A Minibinder for a Bacterial Helix-Turn-Helix Regulator

The target is a bacterial helix-turn-helix transcriptional regulator, or possibly one domain of it, with this sequence: MEYYQKQPHQGKYKNPTDCPVINTLSLISGKWKMVIFWAIVNDINRFGAIMKAVPDISKRMLTKELRELEMDELVSRQVYAEVPPRVEYSLTDRGKSLMPILEEMKRWGEMNFDQSSTQAYK

The starting design is a minibinder of 80 residues: MKSRKERRKQYKELLKAIKEENQEKVENIFKEMKEEGADLADFIIFVYEGDEDDDDDYSDEELEELLEKGVRIGLKVMSQ

The two are predicted to dock like this:
């Protein structure tokens, strides 16, 4: 018995949108998810702190993006019912497993977007 | 069980009662939440993340104050 059977729609690369790379990118696509993800990696992990660290994001948008990251199991939310209360976000094991990929994307960006692409001094 | 919309209305009522310092009403709402199996953490999340249709006139500083007062009471009432 063959381990692989061809699907009725003619194999695993027939539709480019079924590509594992595309599926991976869809988890972190959009204007805000990567910026929020990197904030959490850098221990900017409370809602208000993320709001301050990400320019121009609205409270509504941050809420939406965090819930999507949570639904995709990339971040977890921890609520500390104490006085004063805290809500913190952290990477899940699945979220951490993306780190090698994101580090390589960062290195590629550093090599391919020189000083002309950075806005740090403008 | 309350719907998400009914729960949000309850949380807005709770914030108002805390601001008005109506201790009896605050405690009664927390008792109702306990009977319904609601988690104090959901109230905390509501205050931090806000409502999608946020008509509240509370500043961020005021919300933090109300939340701290509320959690103090809620811990006493709900953590039997």

The site on the target comprises helical residues (Phe47, Lys59, Arg60, Thr63, Arg67), strand residues (Arg77, Val79, Tyr80, Arg86, Val87, Tyr89) and a largely nonpolar loop running from Ala81 to Pro85. The binder meets it mainly with its third and fourth helices.

All structures and binding effects described here come from computation, not experiment. Each mutant is made from and compared with the template, meaning the best design so far, which is initially the starting design. Substitutions are always in the binder.

Changing leucine 63 to lysine leaves predicted binding about the same. The leucine, in the fourth helix, has no persistent contact with the target. The lysine brings a positive charge near the target's Lys59, a potential repulsion with no evident net cost. The template stays as it is.

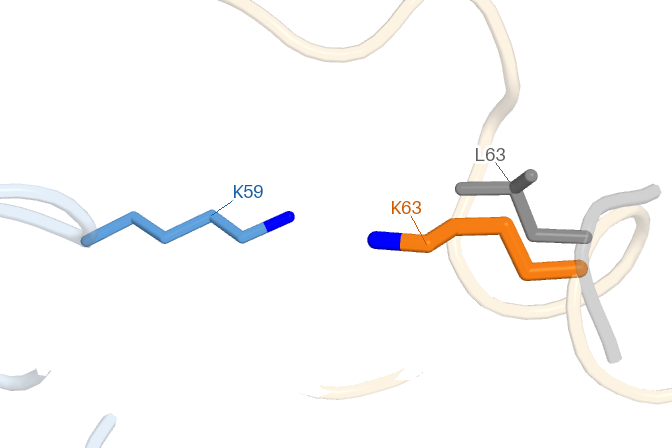
Leucine 63 to lysine beside Lys59, with the old side chain in gray, the new one in orange and the target in blue. Each close-up shows one of several predicted models, with close polar atoms joined by dashes; the text follows the consensus of the predictions, so the two can differ.

Leucine 40 to alanine, in the third helix, is predicted to diminish binding. The leucine only grazes the target's Ala81, yet with alanine the binder cannot be placed reliably. So light a contact hardly explains the result, and the larger side chain may instead support the binder's own fold. Leucine is retained.

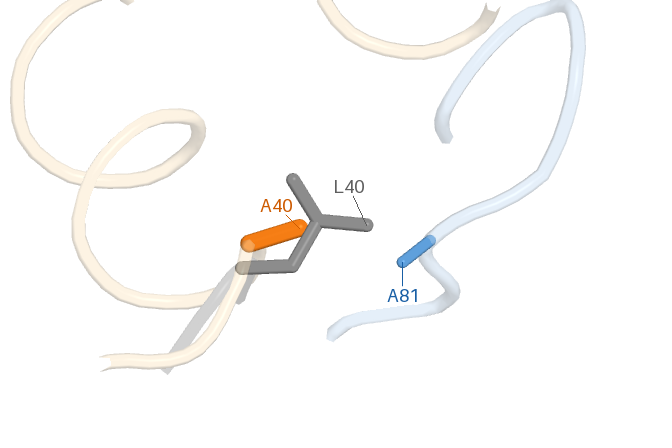
Leucine 40 to alanine, with target residue Ala81.

A mutant combining tyrosine 48 to leucine with aspartate 53 to glutamate is predicted to boost binding. The tyrosine, in the third helix, hydrogen-bonds to the backbone of the target's Pro85 and lies against Arg86 and Val87, whereas leucine merely brushes these three and Phe47. Loop position 53 has no lasting target contact in either form. The contacts do not explain the gain, and neither substitution can be credited alone. Both enter the template.

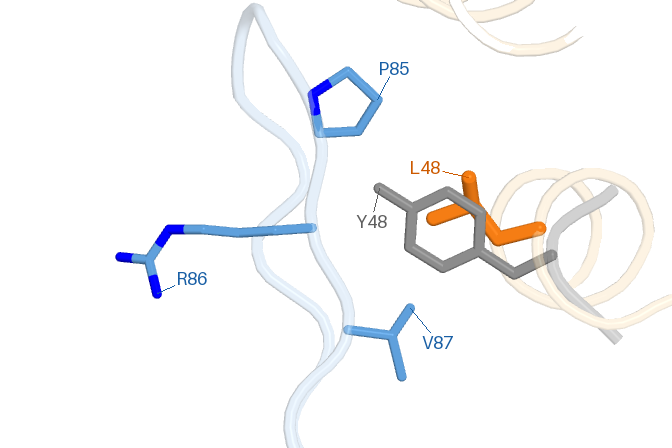
Tyrosine 48 to leucine, with target residues Pro85, Arg86 and Val87.

Glutamate 49 to tyrosine brings a large predicted loss. From the third helix, the glutamate forms a salt bridge with the target's Arg77, hydrogen-bonds to Tyr89 and rests against Phe47 and Tyr89, while its backbone bonds to Thr63. With tyrosine, no dependable binding arrangement emerges. A bulky neutral ring probably cannot replace a carboxylate that serves both an arginine and a hydroxyl group. The mutant is discarded.

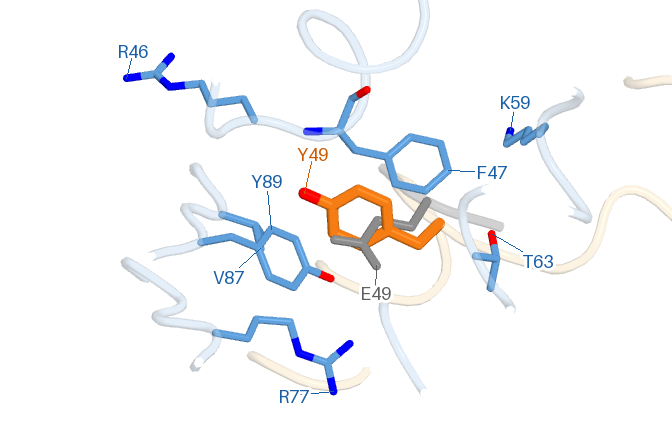
Glutamate 49 to tyrosine, laid onto the template's pose, among target residues including Phe47, Thr63, Arg77 and Tyr89.

Pairing glutamate 49 to lysine with glutamate 68 to aspartate is computed to be unfavorable. The binder sits differently, with Lys49 against the target's Val79 and the glutamate's polar bonds gone. In the fourth helix, residue 68 trades contact with the target's Val83 for Pro84. Repulsion between the lysine and target Arg77 is a plausible cause, although the two substitutions are not separated. Neither is kept.

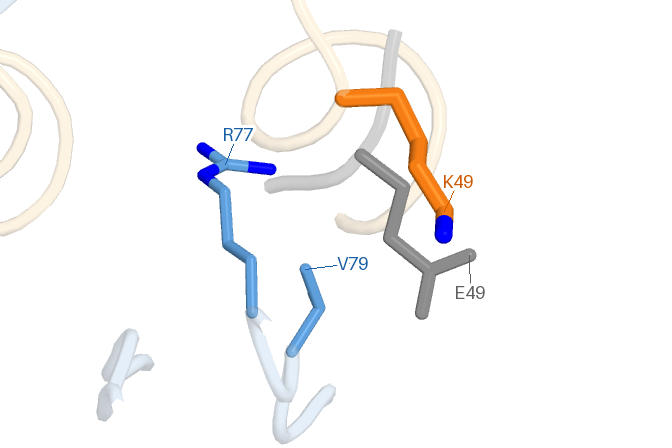
Glutamate 49 to lysine, with the old binder laid onto the new pose near target Arg77 and Val79.

With alanine 41 to serine, predicted binding is essentially unchanged. Either small side chain reaches from the third helix to the target's Val79, which suggests there is room for a hydroxyl. Elsewhere, binder Glu52 gains contacts with target Arg60 and Lys64, and binder Asp60 forms a salt bridge with target Lys59, without a clear net benefit. Alanine stays.

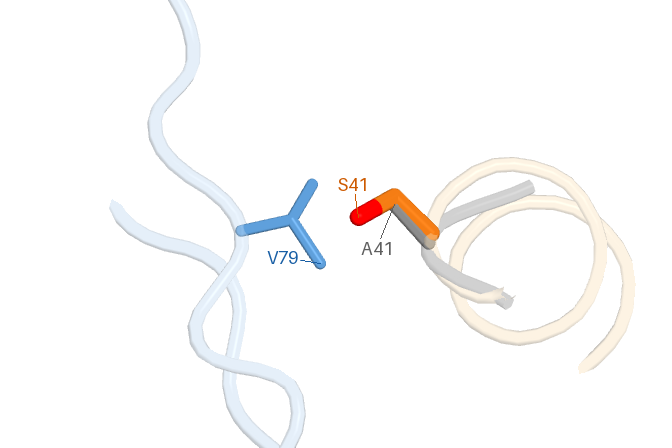
Alanine 41 to serine, with target residue Val79.

Leucine 63 to lysine, now made in the template carrying Leu48 and Glu53, gives a predicted gain. The lysine again lies near the like charge of the target's Lys59, which cannot itself explain an improvement. The benefit may be indirect, since binder Asp60 gains a salt bridge to Lys59 and binder Glu52 a backbone hydrogen bond to target Arg60, though both also appear in the neutral serine mutant. The effect of this substitution seems to depend on its background. Lys63 joins the template.

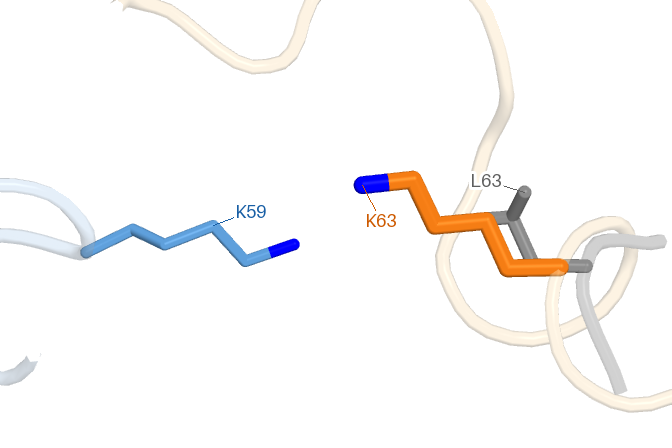
Leucine 63 to lysine, with target residue Lys59.

Predicted binding is sharply reduced by isoleucine 45 to glutamate. The isoleucine, in the third helix, fits against the target's Arg77 and Val79, and the mutant has no well-defined position on the target. Although an acid might seem a natural partner for arginine, this spot probably needs nonpolar surface, and burying a charge beside valine is costly. Isoleucine remains.

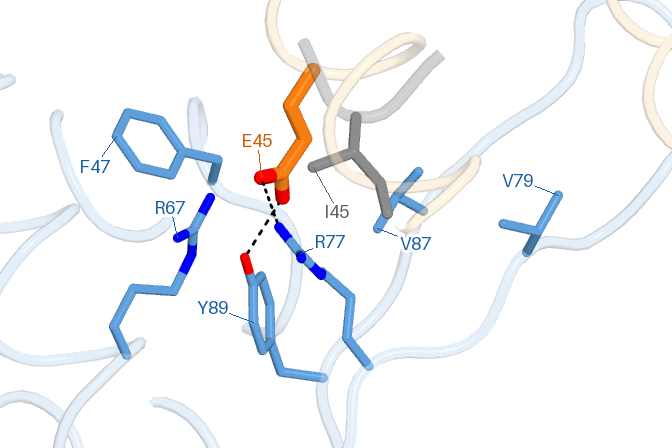
Isoleucine 45 to glutamate, among target residues including Arg77, Val79 and Val87.

Together, glutamate 68 to aspartate and leucine 75 to tyrosine are computed to be strongly unfavorable. In the template, these fourth-helix residues hold the target's loop, Glu68 at Val83 and Pro84, and Leu75 at Ala81 and Glu82. The shorter aspartate only skims the loop, and the tyrosine finds no stable partner. Binder Leu48 and Glu52 gain some packing, but the Glu49 backbone bond and the Asp60 salt bridge disappear. A looser fit to the loop may underlie the loss, with either substitution or both responsible. The pair is dropped.

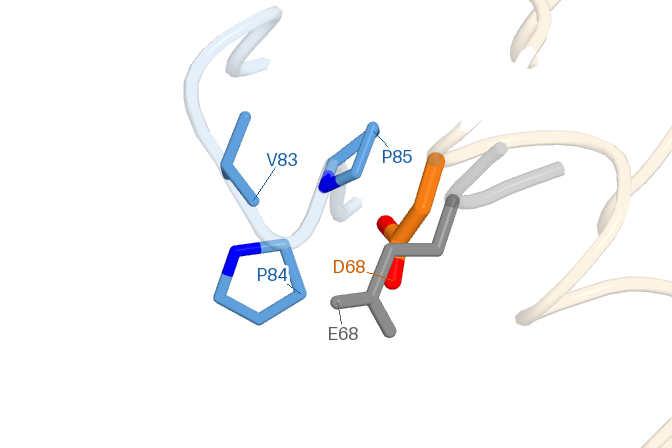
Glutamate 68 to aspartate, with target residues Val83, Pro84 and Pro85.

Two loop substitutions, glycine 50 to alanine and aspartate 55 to glutamate, leave predicted binding much as it was. Where glycine brushes the target's Thr63, alanine makes a backbone hydrogen bond to it and contacts Lys59. Residue 55, previously without a partner, lightly meets target Arg60. Losses may offset these additions, as binder Glu49 gives up its own bond to Thr63 and binder Leu75 its contact with target Ala81. The template is unaltered.

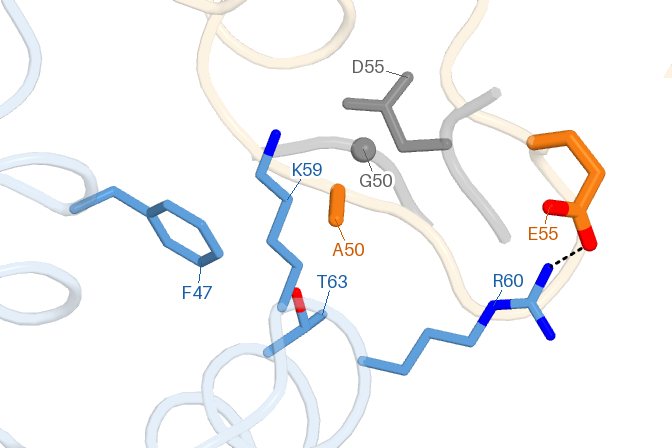
Glycine 50 to alanine and aspartate 55 to glutamate, with target residues Phe47, Lys59, Arg60 and Thr63.

Isoleucine 45 to leucine with leucine 75 to serine is predicted to diminish binding greatly. Leu45 keeps the contacts with the target's Arg77 and Val79 and adds Val87. Ser75 scarcely reaches target Ala81, where leucine lay against both Ala81 and Glu82. Lost nonpolar cover on the loop is a reasonable explanation, but altered branching at position 45 may also matter. Neither substitution is adopted.

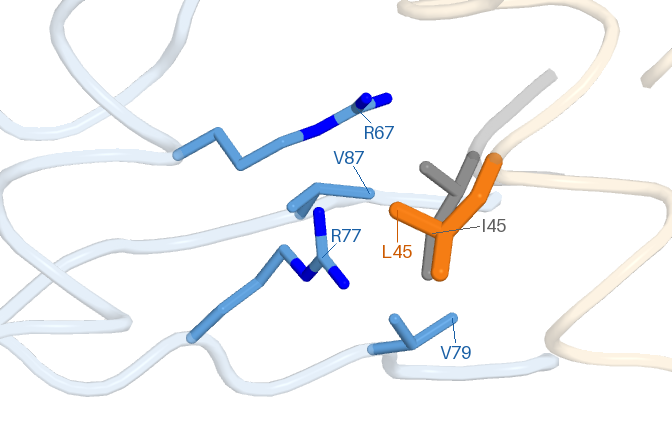
Isoleucine 45 to leucine, with target residues Arg67, Arg77, Val79 and Val87.

Combining glutamate 49 to alanine with leucine 75 to arginine produces a large predicted loss. The binder's placement becomes uncertain, so only the old contacts offer clues. Alanine cannot make the polar bonds to the target's Arg77 and Tyr89, and arginine puts a long, charged side chain where leucine met target Ala81 and Glu82. Either could be damaging, and the mutant is set aside.

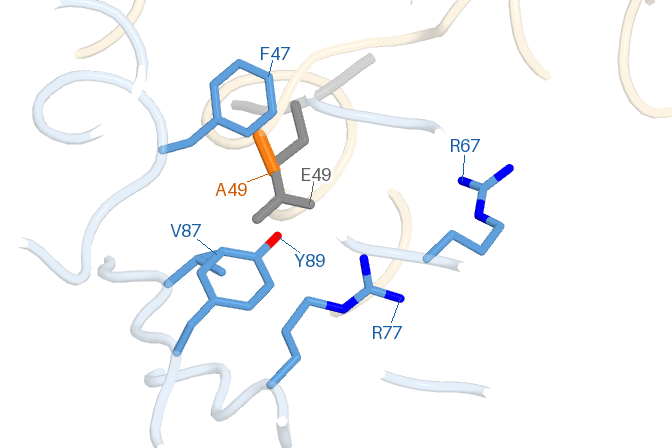
Glutamate 49 to alanine, among target residues including Phe47, Arg77 and Tyr89.

Glutamate 49 to tyrosine, repeated in the template containing Lys63, is again computed to be highly unfavorable. The glutamate has the same target partners as before, including Arg77 and Tyr89, and replacing it again yields no convincing complex. Agreement across two backgrounds strengthens the inference that the carboxylate matters. Glutamate stays.

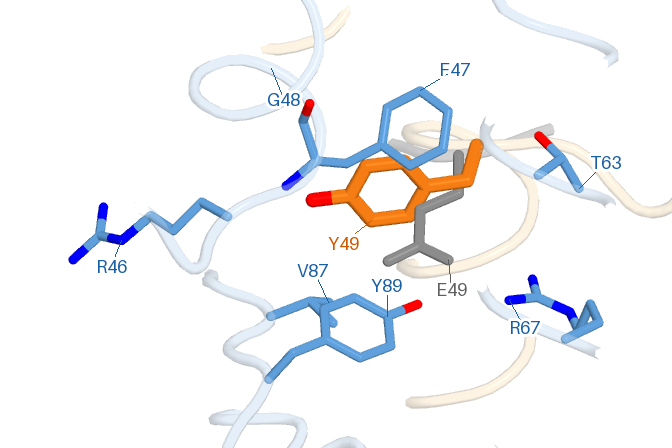
Glutamate 49 to tyrosine, laid onto the template's pose, among target residues including Phe47, Thr63, Arg67 and Tyr89.

When glutamate 49 to aspartate accompanies glutamate 52 to aspartate, predicted binding is greatly reduced. Asp49 preserves the salt bridge with the target's Arg77 but loses Phe47, Thr63 and Tyr89. Binder loop residue 52 loses its backbone bond to target Arg60 and its contact with Lys64, and closer contact between binder Leu40 and target Ala81 does not compensate. Each substitution keeps the charge and removes one methylene, so reach appears to matter at one or both positions. Both glutamates are retained.

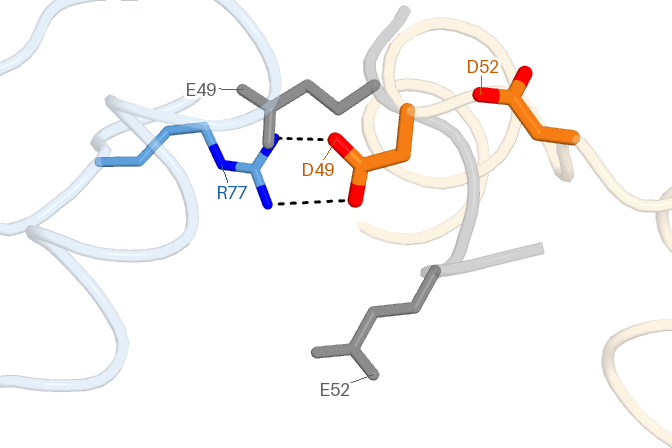
Glutamate 49 to aspartate and glutamate 52 to aspartate, with the old binder laid onto the new pose near target Arg77.

Leucine 67 to alanine is computed to be favorable. In the fourth helix, leucine presses against the target's Pro85, while alanine makes only marginal contact with it. The backbone bond from binder Glu49 to target Thr63 is also lost. These changes do not account for the gain, although a smaller side chain might let the helix settle more comfortably over the loop. Ala67 passes into the template.

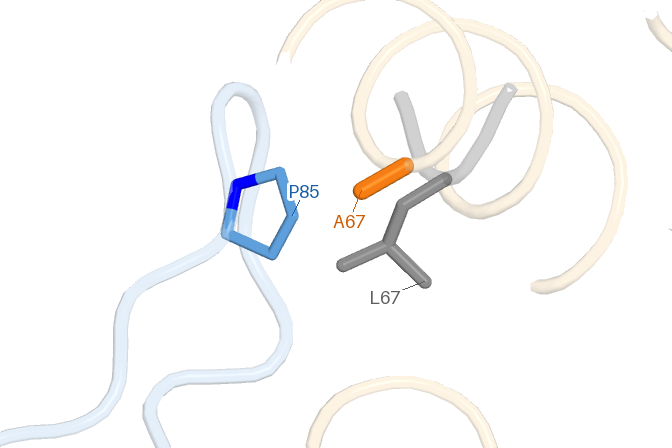
Leucine 67 to alanine, with target residue Pro85.

Serine 79 to alanine has no appreciable effect on predicted binding. This position, at the end of the fourth helix, does not engage the target with either side chain, so the hydroxyl appears dispensable. The template keeps serine.

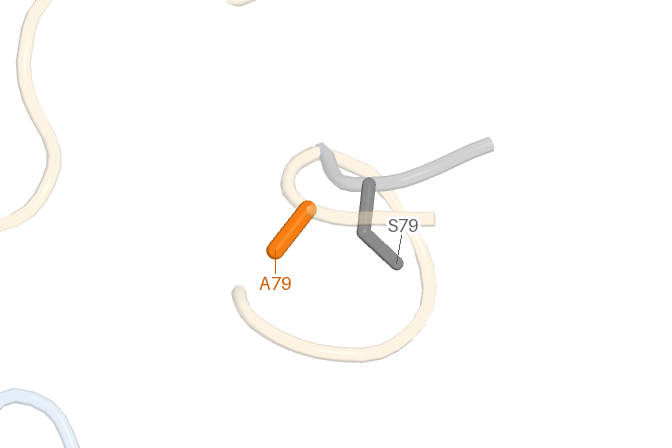
Serine 79 to alanine, with no target residue close enough to be drawn.

For lysine 31 to arginine, in the second helix, predicted binding is about the same. The positive charge is conserved and neither residue has a regular partner on the target, which is consistent with a neutral result. The substitution is not carried forward.

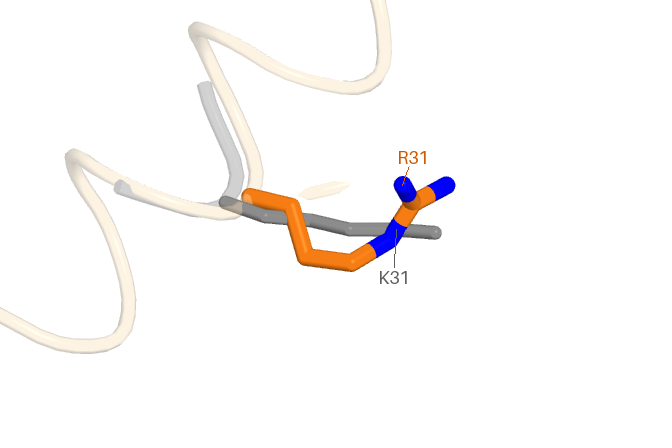
Lysine 31 to arginine, with no target residue in drawing range.

Leucine 40 to isoleucine is computed to be roughly neutral. Both isomers make glancing contact with the target's Ala81. Set beside the predicted loss with alanine, this suggests that nonpolar bulk matters more here than exact shape. Leucine remains in the template.

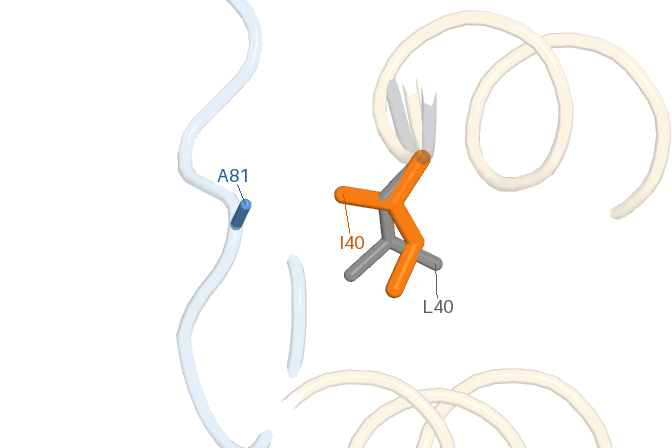
Leucine 40 to isoleucine, with target residue Ala81.

Lysine 25 to glutamate leaves predicted binding effectively unchanged. Neither side chain at this second-helix position makes sustained contact with the target, which is probably why even a charge reversal is tolerated. Lysine is kept.

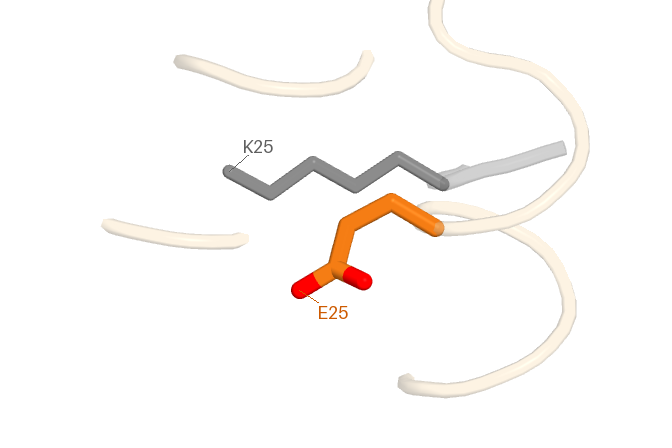
Lysine 25 to glutamate, with no target residue near enough to show.

The best design overall carries tyrosine 48 to leucine, aspartate 53 to glutamate, leucine 63 to lysine and leucine 67 to alanine. Its predicted binding is greatly improved over the start, and its interface is modelled with confidence. Its sequence is: MKSRKERRKQYKELLKAIKEENQEKVENIFKEMKEEGADLADFIIFVLEGDEEDDDDYSDEEKEELAEKGVRIGLKVMSQ

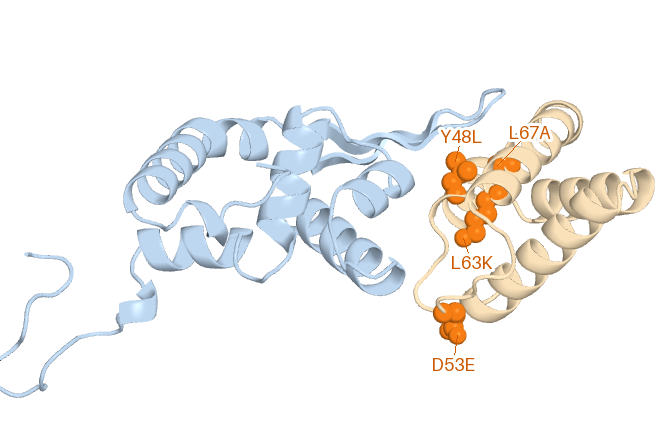
The whole final complex, with the target in pale blue, the binder in pale orange and the side chains that differ from the start as orange spheres.

Against this target, the predictions favor an acidic anchor beside a nonpolar patch. The anchor is binder Glu49, which pairs with the target's Arg77, hydrogen-bonds to Tyr89 and rests on Phe47. Every mutant replacing it shows a predicted loss, although only tyrosine is tested alone. Binder Glu52 adds a salt bridge to target Arg67 and a backbone bond to Arg60 in the final model. The patch consists of a small residue at 41 and the isoleucines at 44 and 45, gathered around target Val79, with a bulky aliphatic residue preferred at nearby position 40. Binder Glu68, Val71, Arg72 and Leu75 cover the target loop from Ala81 to Pro85, though the roles of positions 44, 71 and 72 rest on modelled contacts alone.

The predictions also favor alanine at 67, leucine at 48 together with glutamate at 53, and lysine at 63 in that background, so a side chain that touches more of the target is not always preferable. They argue against putting an acid at 45, trimming position 40 to alanine, and replacing Glu49. Shortening Glu52 or Glu68 and exchanging Leu75 for a polar, charged or aromatic residue also look best avoided, although that evidence comes only from double mutants.